The target is a SUKH-4 family immunity protein from Peterkaempfera bronchialis. Its site combines a C-terminal stretch rich in acidic and aromatic residues with neighbouring helices, strands and glycine-containing loops.

Target sequence: MLFDIDPASSTGDLLRADEQKIADLVHHQETARFLWETGIPHCSGLFLMTSAVAAANPGAPGGAIEPEDEVELDAWEDRDLLKIGYISVRDAGVYIDRDTGVVYVSPGAEELYEPVNADVSAFAYTLLLIAREIPGDDPDQEDLSRAEESVRNEVGTRDSIAFAQPDGLWSEYFDSFLY

The starting design is a 66-residue helical minibinder: SEEEEAKELRRFLRLRLYRAQRFALRRAEGNGEALRAANASPRGNKIALERMTLEELREAYRRATQ

Predicted starting complex, target first:
Amino acid sequence: MLFDIDPASSTGDLLRADEQKIADLVHHQETARFLWETGIPHCSGLFLMTSAVAAANPGAPGGAIEPEDEVELDAWEDRDLLKIGYISVRDAGVYIDRDTGVVYVSPGAEELYEPVNADVSAFAYTLLLIAREIPGDDPDQEDLSRAEESVRNEVGTRDSIAFAQPDGLWSEYFDSFLY
Amino acid sequence: SEEEEAKELRRFLRLRLYRAQRFALRRAEGNGEALRAANASPRGNKIALERMTLEELREAYRRATQ
Repeated sequence: MLFDIDPASSTGDLLRADEQKIADLVHHQETARFLWETGIPHCSGLFLMTSAVAAANPGAPGGAIEPEDEVELDAWEDRDLLKIGYISVRDAGVYIDRDTGVVYVSPGAEELYEPVNADVSAFAYTLLLIAREIPGDDPDQEDLSRAEESVRNEVGTRDSIAFAQPDGLWSEYFDSFLY
Repeated sequence: SEEEEAKELRRFLRLRLYRAQRFALRRAEGNGEALRAANASPRGNKIALERMTLEELREAYRRATQ
């Protein structure tokens, strides 16, 4: 895992996968362990975990666990993908490669998958930084520039996927503040 | 070219939708029913943008910039 996240010091509400469910669904051991031991920040609605993979997550905000009990597995090219949730910015499914841990999003009806992060720890750390660095519902341009710079410096330098494309998920997330 | 214009208009409109959804999510924070509503709102809009003709994109752009 590229990043180590301390659940006790997180400012995001971490959504954890159920160990027994995820152990059968994810063959990449480090990815499985991260999902059930650490989890992924809800980040004020930006990420939702499906009930197909989620633990109970008592105390999670309402709506954080999407009631979708059926496991979704997709074969795409030579990859075997598991849906774990949704990223609200694009209303897109979040998928992981069951064998490598690479994180993808699906841009809806196109049935295409876009790589977003090299592993789930980078995906989670990006959400953690967004939750920490972009406070409130009316951030000014200085806050936004500082947050984007922080994410690019901390994530983009270690995860070569995160900002590789100018129309990728995280690039468009930050660009959307200008529109 | 018309293809380049359509691509640019789709990108503009897509980023405007993401901005609007982000505000809705912030306003819904802590309220599960409102959060579900905010998350459902743009679901069809992205698909619609990819299927619009150039004239439809131009009209949507005009509305968005009024």

All structures and binding changes here come from computational prediction, not measurement. Each trial makes several replacements in the template, the best design so far, so its outcome belongs to the whole set.

Trial 1 makes Arg11Ile/Phe23Arg/Leu25Gln, and the variant is predicted to bind more weakly than the template. In the binder's first helix, Arg11 forms a salt bridge with target Asp175 and a hydrogen bond with Tyr179, neither of which an isoleucine side chain can make. Binder Leu25 rests against target Gly45 and Ser88, while Phe23 has no steady partner. The variant cannot be placed reliably, so the cause remains uncertain.

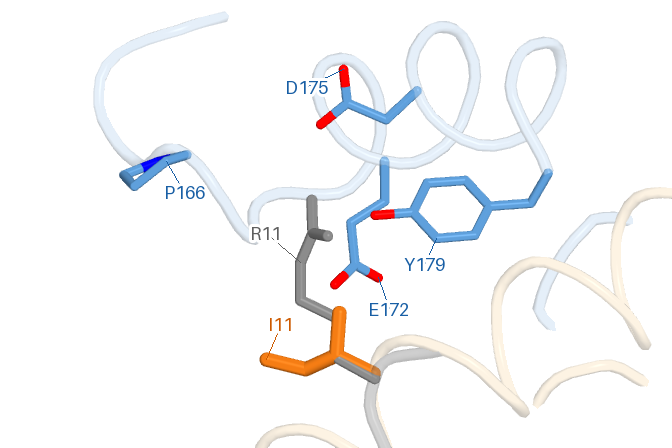
Arg11Ile, overlaid on the template's pose, with the old side chain gray, the new one orange and target residues, including Asp175 and Tyr179, blue. The close-ups each come from a single predicted structure, whose polar contacts are dashed; the discussion ignores those that don't recur across predictions.

Given Arg19Tyr/Leu25Tyr/Glu29Arg, the trial 2 variant is expected to fall short of the template. Binder Arg19 hydrogen-bonds to the backbone of target Tyr179, and Glu29, in the binder's loop, to target Ser44. No dependable pose emerges, but disrupting these bonds or crowding position 25 with a ring could explain the decline.

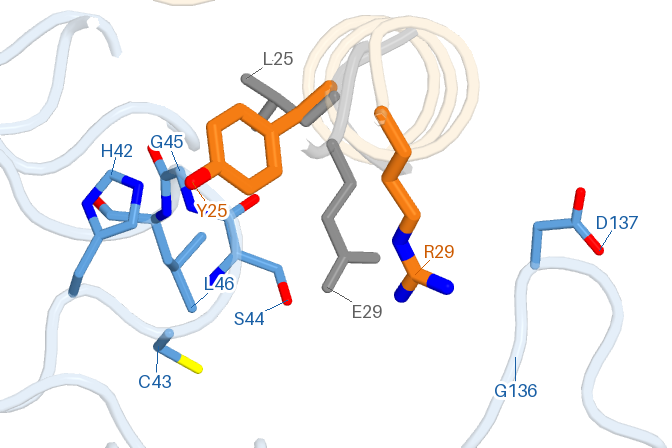
Leu25Tyr/Glu29Arg, overlaid on the template's pose, with target Ser44, Gly45 and Gly136.

Trial 3 evaluates Arg11Gln/Arg14Glu/Leu15Met, and the result is modelled as a looser binder. In the template, Arg14 pairs with target Glu172, and Leu15 lies against target Glu172, Ser176 and Tyr179. The variant's placement is unresolved, though removing positive charges and adding a carboxylate plausibly suits this acidic patch poorly.

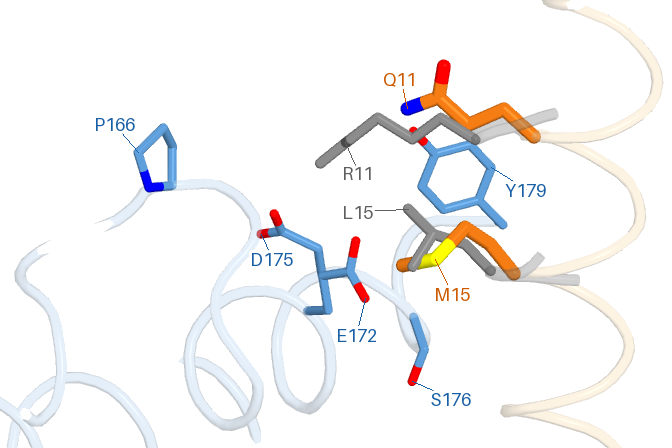
Arg11Gln/Leu15Met with target Glu172, Asp175, Ser176 and Tyr179.

With Arg14Trp/Leu25Glu/Glu50Gln in trial 4, predicted binding is compromised. Gln50, in the binder's second helix, should relieve a repulsion from target Glu110, but Trp14 cannot keep the salt bridge to target Glu172, and Glu25 puts charge at a packing position. Without a reliable pose, the balance of these effects is unclear.

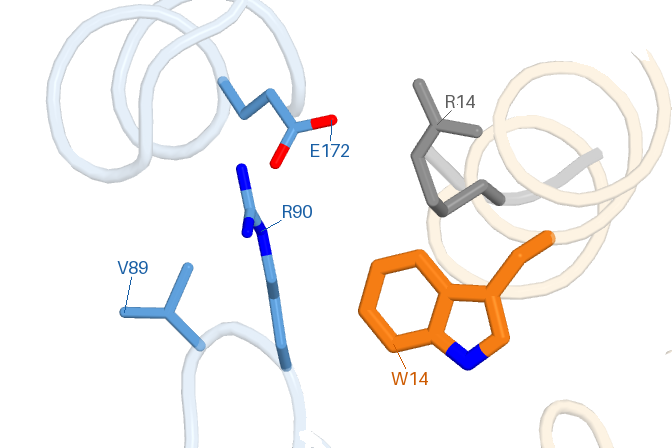
Arg14Trp with target Val89, Arg90 and Glu172.

Introducing Leu15Asn/Phe23Ile/Arg43Ser in trial 5 lowers the computed affinity. Asparagine offers less nonpolar surface than Leu15, and serine cannot reproduce the salt bridge from binder Arg43 to target Asp91. Either loss may contribute, although the new contacts are undefined. The starting design remains the template.

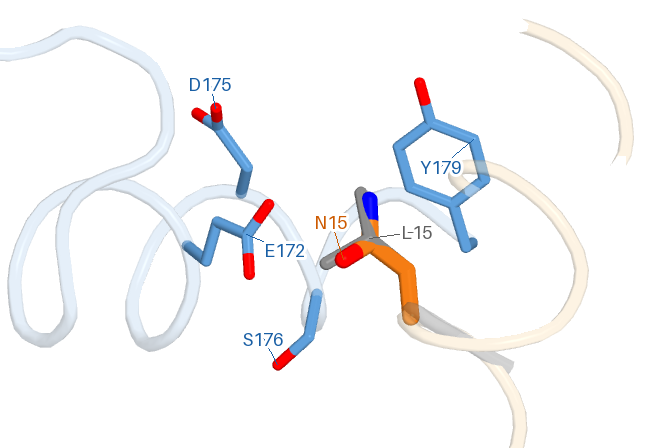
Leu15Asn, overlaid on the template's pose, with target Glu172, Ser176 and Tyr179.

Trial 6 makes Arg22Tyr/Leu25Asn/Lys46Arg, and the variant is predicted to bind more strongly. Binder Arg22 lies against target Tyr173 and Phe177 and hydrogen-bonds to Ser176, whereas Tyr22 packs against Ile134 and Phe177, nonpolar neighbours that probably suit a ring. Binder Asn25 exchanges leucine's packing for hydrogen bonds to target Ser88 and the backbone of Ser44 and Gly45. Binder Arg46 only grazes the target, losing lysine's bond to the Pro107 backbone. All three replacements carry forward.

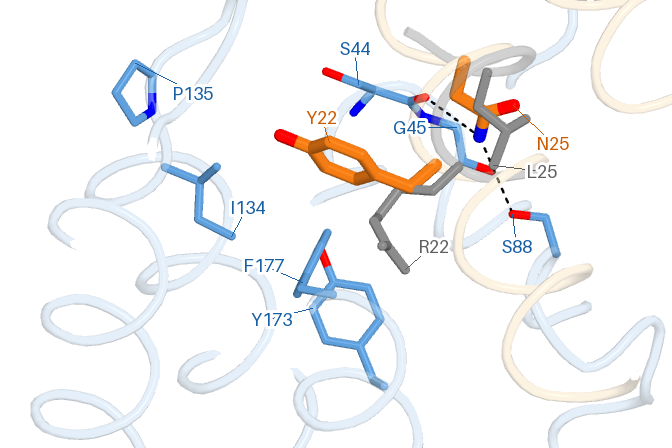
Arg22Tyr/Leu25Asn with target Ser44, Gly45, Ser88, Ile134 and Phe177.

Given Lys7Arg/Arg36Glu/Pro42Phe, the trial 7 variant is expected to surpass the template by a wide margin. Where binder Arg36 simply touches target Gly63, Glu36 packs against Gly62 and Gly63 and hydrogen-bonds to the Gly63 backbone. Binder positions 7 and 42 have no steady target contact before or after, although removing a proline may stabilize the second helix. Elsewhere, binder Arg19 and Gln21 gain hydrogen bonds to target Gln141 and Ser88, respectively, while Asn25 loses its bond to Ser88. This variant becomes the template.

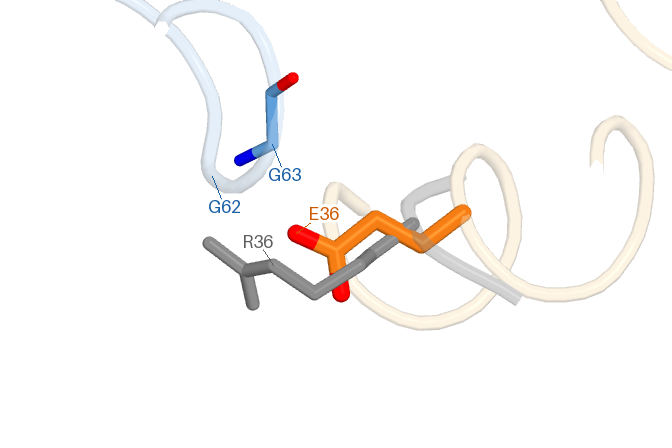
Arg36Glu with target Gly62 and Gly63.

Trial 8 evaluates Phe12Leu/Leu15Val/Arg26Thr, and the result is modelled as a far looser binder. Template Phe12 and Leu15 both lean on target Tyr179, while Arg26 hydrogen-bonds to the backbone of target Ile134. The smaller side chains may fail to reach these partners, but no trustworthy pose confirms this.

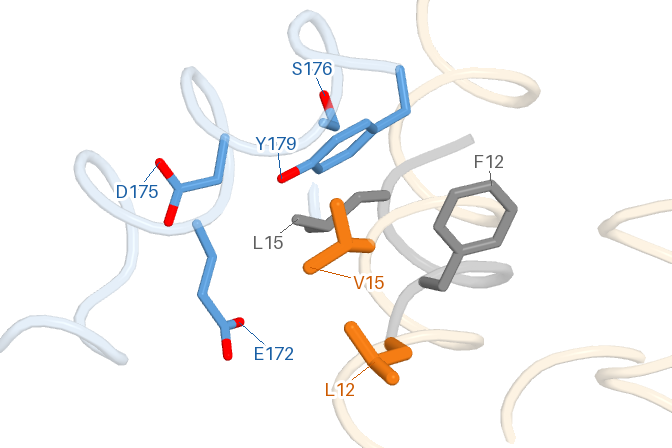
Phe12Leu/Leu15Val with target Glu172, Ser176 and Tyr179.

With Tyr18Phe/Tyr22Met/Asn39Gln in trial 9, predicted binding is severely compromised. Binder Phe18 keeps the ring's packing but, lacking a hydroxyl, loses the hydrogen bond to target Arg90. Binder Met22 touches target Leu144 and Phe177, giving up tyrosine's packing against Ile130 and Ile134 and its bond to the Ile134 backbone. Binder Gln39 preserves the bond to the target's Gly45 backbone, so the lost tyrosines are the likelier explanation.

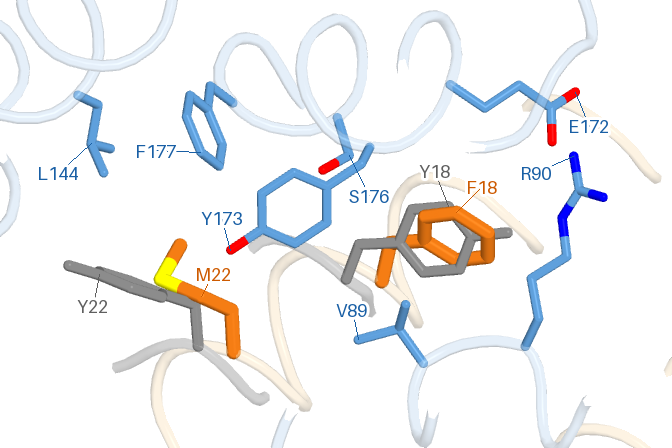
Tyr18Phe/Tyr22Met with target Val89, Arg90, Leu144 and Phe177.

Introducing Leu15Lys/Tyr22Phe/Glu36Arg in trial 10 sharply lowers the computed affinity. Lys15 brings charge to a packing position, Phe22 lacks the hydroxyl that can bond to the target's Ile134 backbone, and Arg36 restores a residue that earlier made no hydrogen bond to target Gly63. Each is only a possible cause, since the variant finds no convincing pose.

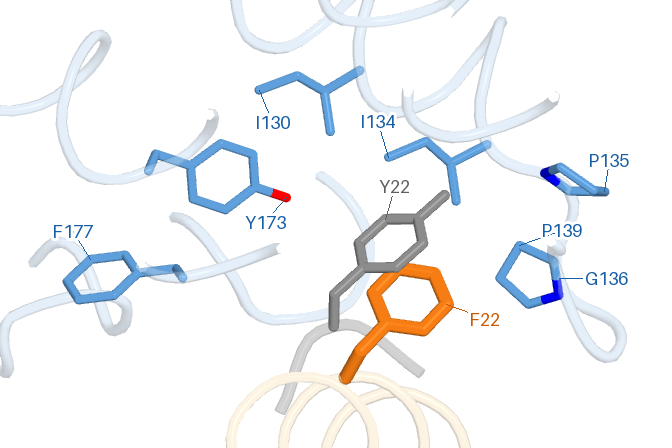
Tyr22Phe with target Ile130, Ile134 and Phe177.

Trial 11 makes Tyr22Glu/Arg26Asn/Glu36Asp, and the variant is predicted to bind much more weakly. Its placement is uncertain. In the template's arrangement, Glu22 would put a charge among target Ile130, Ile134 and Phe177, while the shorter Asn26 and Asp36 might not reach the target backbone.

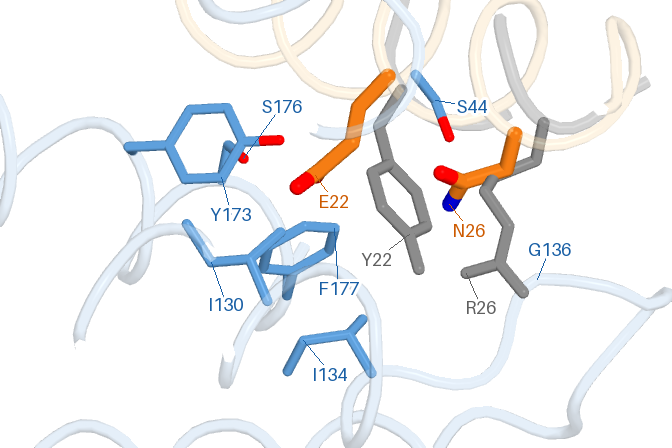
Tyr22Glu/Arg26Asn, overlaid on the template's pose, with target Ile130, Ile134, Gly136 and Phe177.

Given Arg26Glu/Glu29Arg/Leu35Met, the trial 12 variant is expected to fall far short of the template. Binder Arg26 bonds to the target's Ile134 backbone, while Glu29 bonds to target Ser44 and Leu35 rests against it. The charge reversals also swap hydrogen-bond donors and acceptors, which may be why no clear binding arrangement appears.

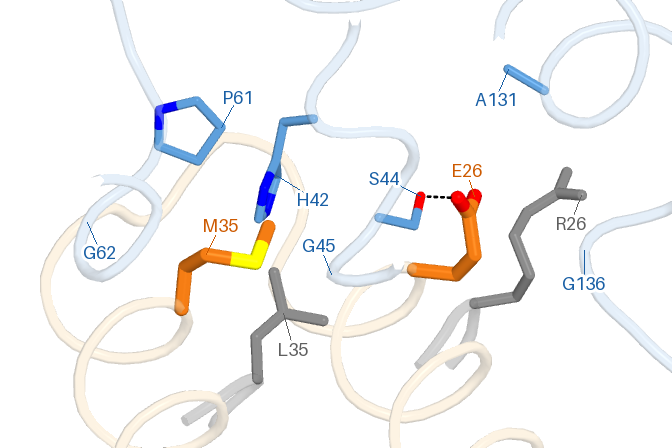
Arg26Glu/Leu35Met with target Ser44, Gly45, Gly62 and Gly136.

Trial 13 evaluates Asn25Leu/Asn31Asp/Glu36Asp, and the result is modelled as a much looser binder. Binder Leu25 packs against target Gly45, Leu46 and Ser88 but forfeits asparagine's bond to the Ser44 backbone. Asp31, in the binder's loop, only brushes target Gly62. Binder Asp36 loses the bond to target Gly63 and sits near target Glu66, suggesting that shortening an acid by one methylene can turn a useful contact into repulsion.

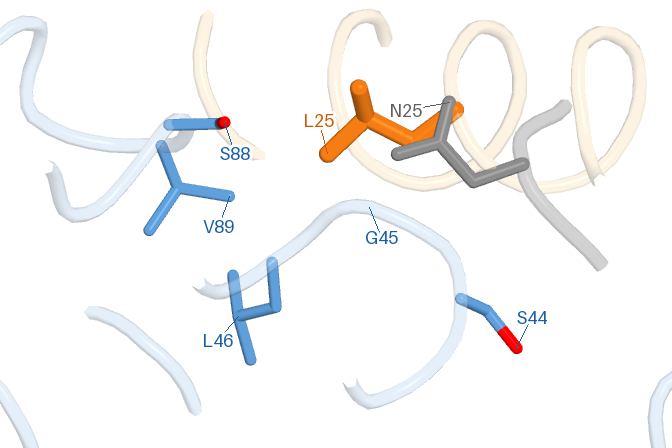
Asn25Leu with target Ser44, Gly45, Leu46 and Ser88.

With Arg11His/Phe12Tyr/Phe23Val in trial 14, predicted binding is badly compromised. Binder His11 keeps neither arginine's salt bridges to target Glu172 and Asp175 nor its bond to Tyr179, though Tyr12 still packs against that ring. Template Phe23 now lies against target Gly136, Pro139 and Leu144, whereas Val23 scarcely reaches Gly136. The binder shifts, perhaps because these anchors are gone, and its Arg14 also parts from target Glu172.

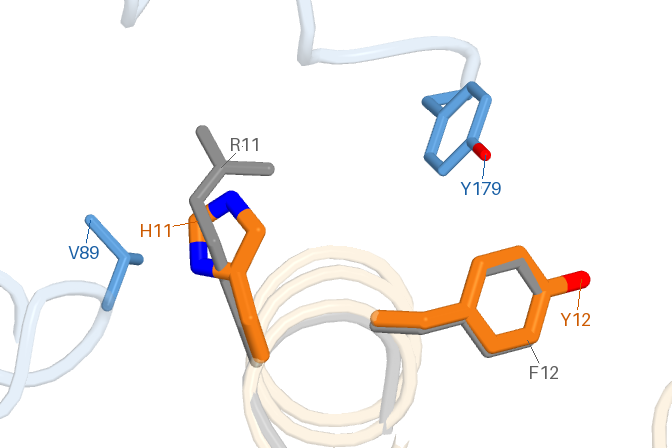
Arg11His/Phe12Tyr, with the template overlaid on the new pose, and target Val89 and Tyr179.

Introducing Tyr18Trp/Gln21Leu/Tyr22Leu in trial 15 greatly lowers the computed affinity. Binder Tyr18 fits among target Val89, Arg90, Glu172, Tyr173 and Ser176, where tryptophan may be too bulky. Leucine side chains cannot reproduce the hydrogen bonds from binder Gln21 to target Ser88 or from Tyr22 to target Ile134. The variant's own contacts cannot be assigned with confidence.

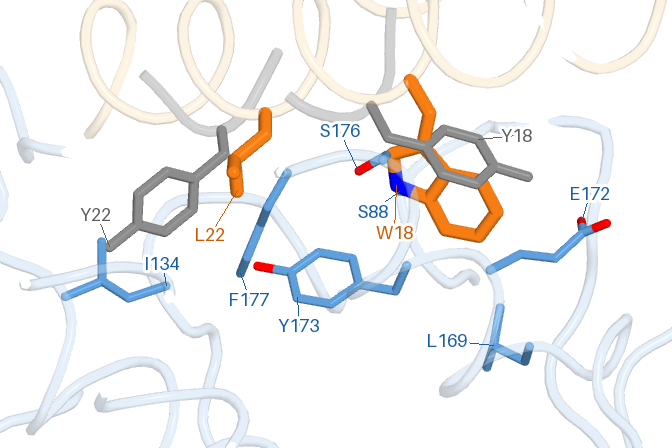
Tyr18Trp/Tyr22Leu with target Ile134, Glu172, Tyr173 and Phe177.

Trial 16 makes Gln21Met/Leu35Ala/Arg43Phe, and the variant is predicted to bind far more weakly. It has no settled pose. Plausible costs are Gln21's hydrogen bond to target Ser88, Leu35's packing against target Ser44, and Arg43's salt bridge to target Asp91.

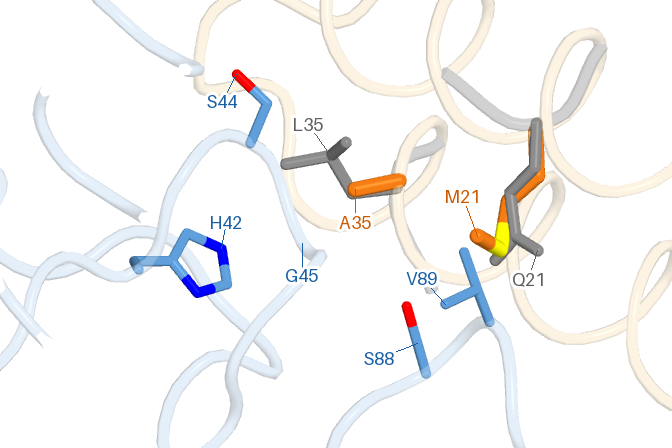
Gln21Met/Leu35Ala, overlaid on the template's pose, with target Ser44, Ser88 and Val89.

Given Phe12Leu/Leu15Phe/Phe23Tyr, the trial 17 variant is expected to trail the template by a long way. Binder positions 12 and 15 both leave target Tyr179, and the larger Phe15 reaches target Val89 and Tyr173. Binder Tyr23 trades target Leu144 for Asp137. The pose shifts, and the salt bridges from binder Arg11 to target Asp175 and from Arg14 to Glu172 break, suggesting that shape matters here as well as hydrophobicity.

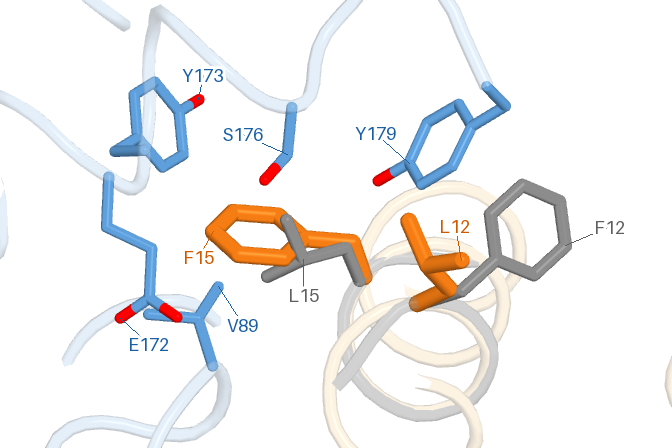
Phe12Leu/Leu15Phe, with the template overlaid on the new pose, and target Val89, Tyr173 and Tyr179.

With Phe23Leu/Glu36Thr/Arg46Tyr in trial 18, predicted binding is heavily compromised. None of the new side chains holds a steady target contact. The binder loses Phe23's packing, Glu36's hold on target Gly62 and Gly63, and the hydrogen bonds that Arg46 makes in this template to the backbone of target Ser88 and Val89. Together these losses probably explain the drop.

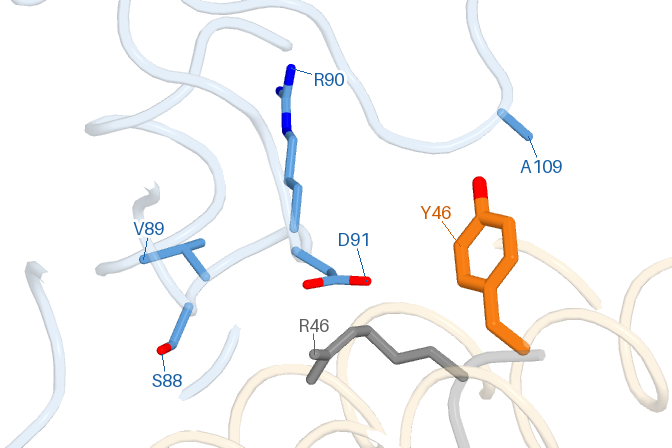
Arg46Tyr with target Ser88, Val89, Arg90 and Asp91.

The best design overall comes from trial 7. It carries Lys7Arg/Arg22Tyr/Leu25Asn/Arg36Glu/Pro42Phe/Lys46Arg, has a confidently modelled interface, and is predicted to bind far more strongly than the starting design.

Final sequence: SEEEEARELRRFLRLRLYRAQYFANRRAEGNGEALEAANASFRGNRIALERMTLEELREAYRRATQ

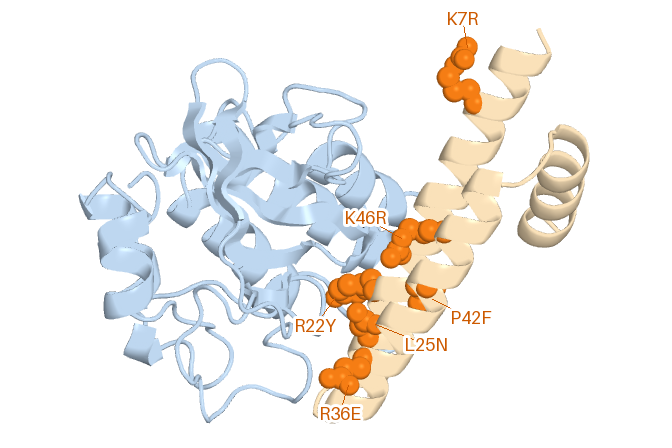
The whole final complex, with the target pale blue, the binder pale orange and side chains that differ from the start as orange spheres.

Because replacements come in sets, preferences at single positions are inferences. Along the binder's first helix, the predictions favor arginines at 11 and 14 facing the target's acidic Glu172 and Asp175 patch, with Phe12 and Leu15 against target Tyr179. They favor tyrosines at 18 and 22, which combine ring packing with hydrogen bonds to target Arg90 and the Ile134 backbone, and phenylalanine at 23 against target Pro139 and Leu144.

Around this core, the predictions favor polar side chains of suitable reach: binder Arg19 for target Gln141, Gln21 for Ser88, Asn25 and Glu29 for Ser44, and Arg26 for the Ile134 backbone. On the second helix, they favor binder Leu35 against target Ser44, Glu36 at the Gly63 backbone, an amide at 39 for Gly45, Arg43 opposite Asp91, and Arg46 at the backbone of Ser88 and Val89. They disfavor sets that remove the arginines facing target acids, reverse charges at 26 or 29, resize the packing residues at 12, 15 and 23, replace either tyrosine, or shorten Glu36.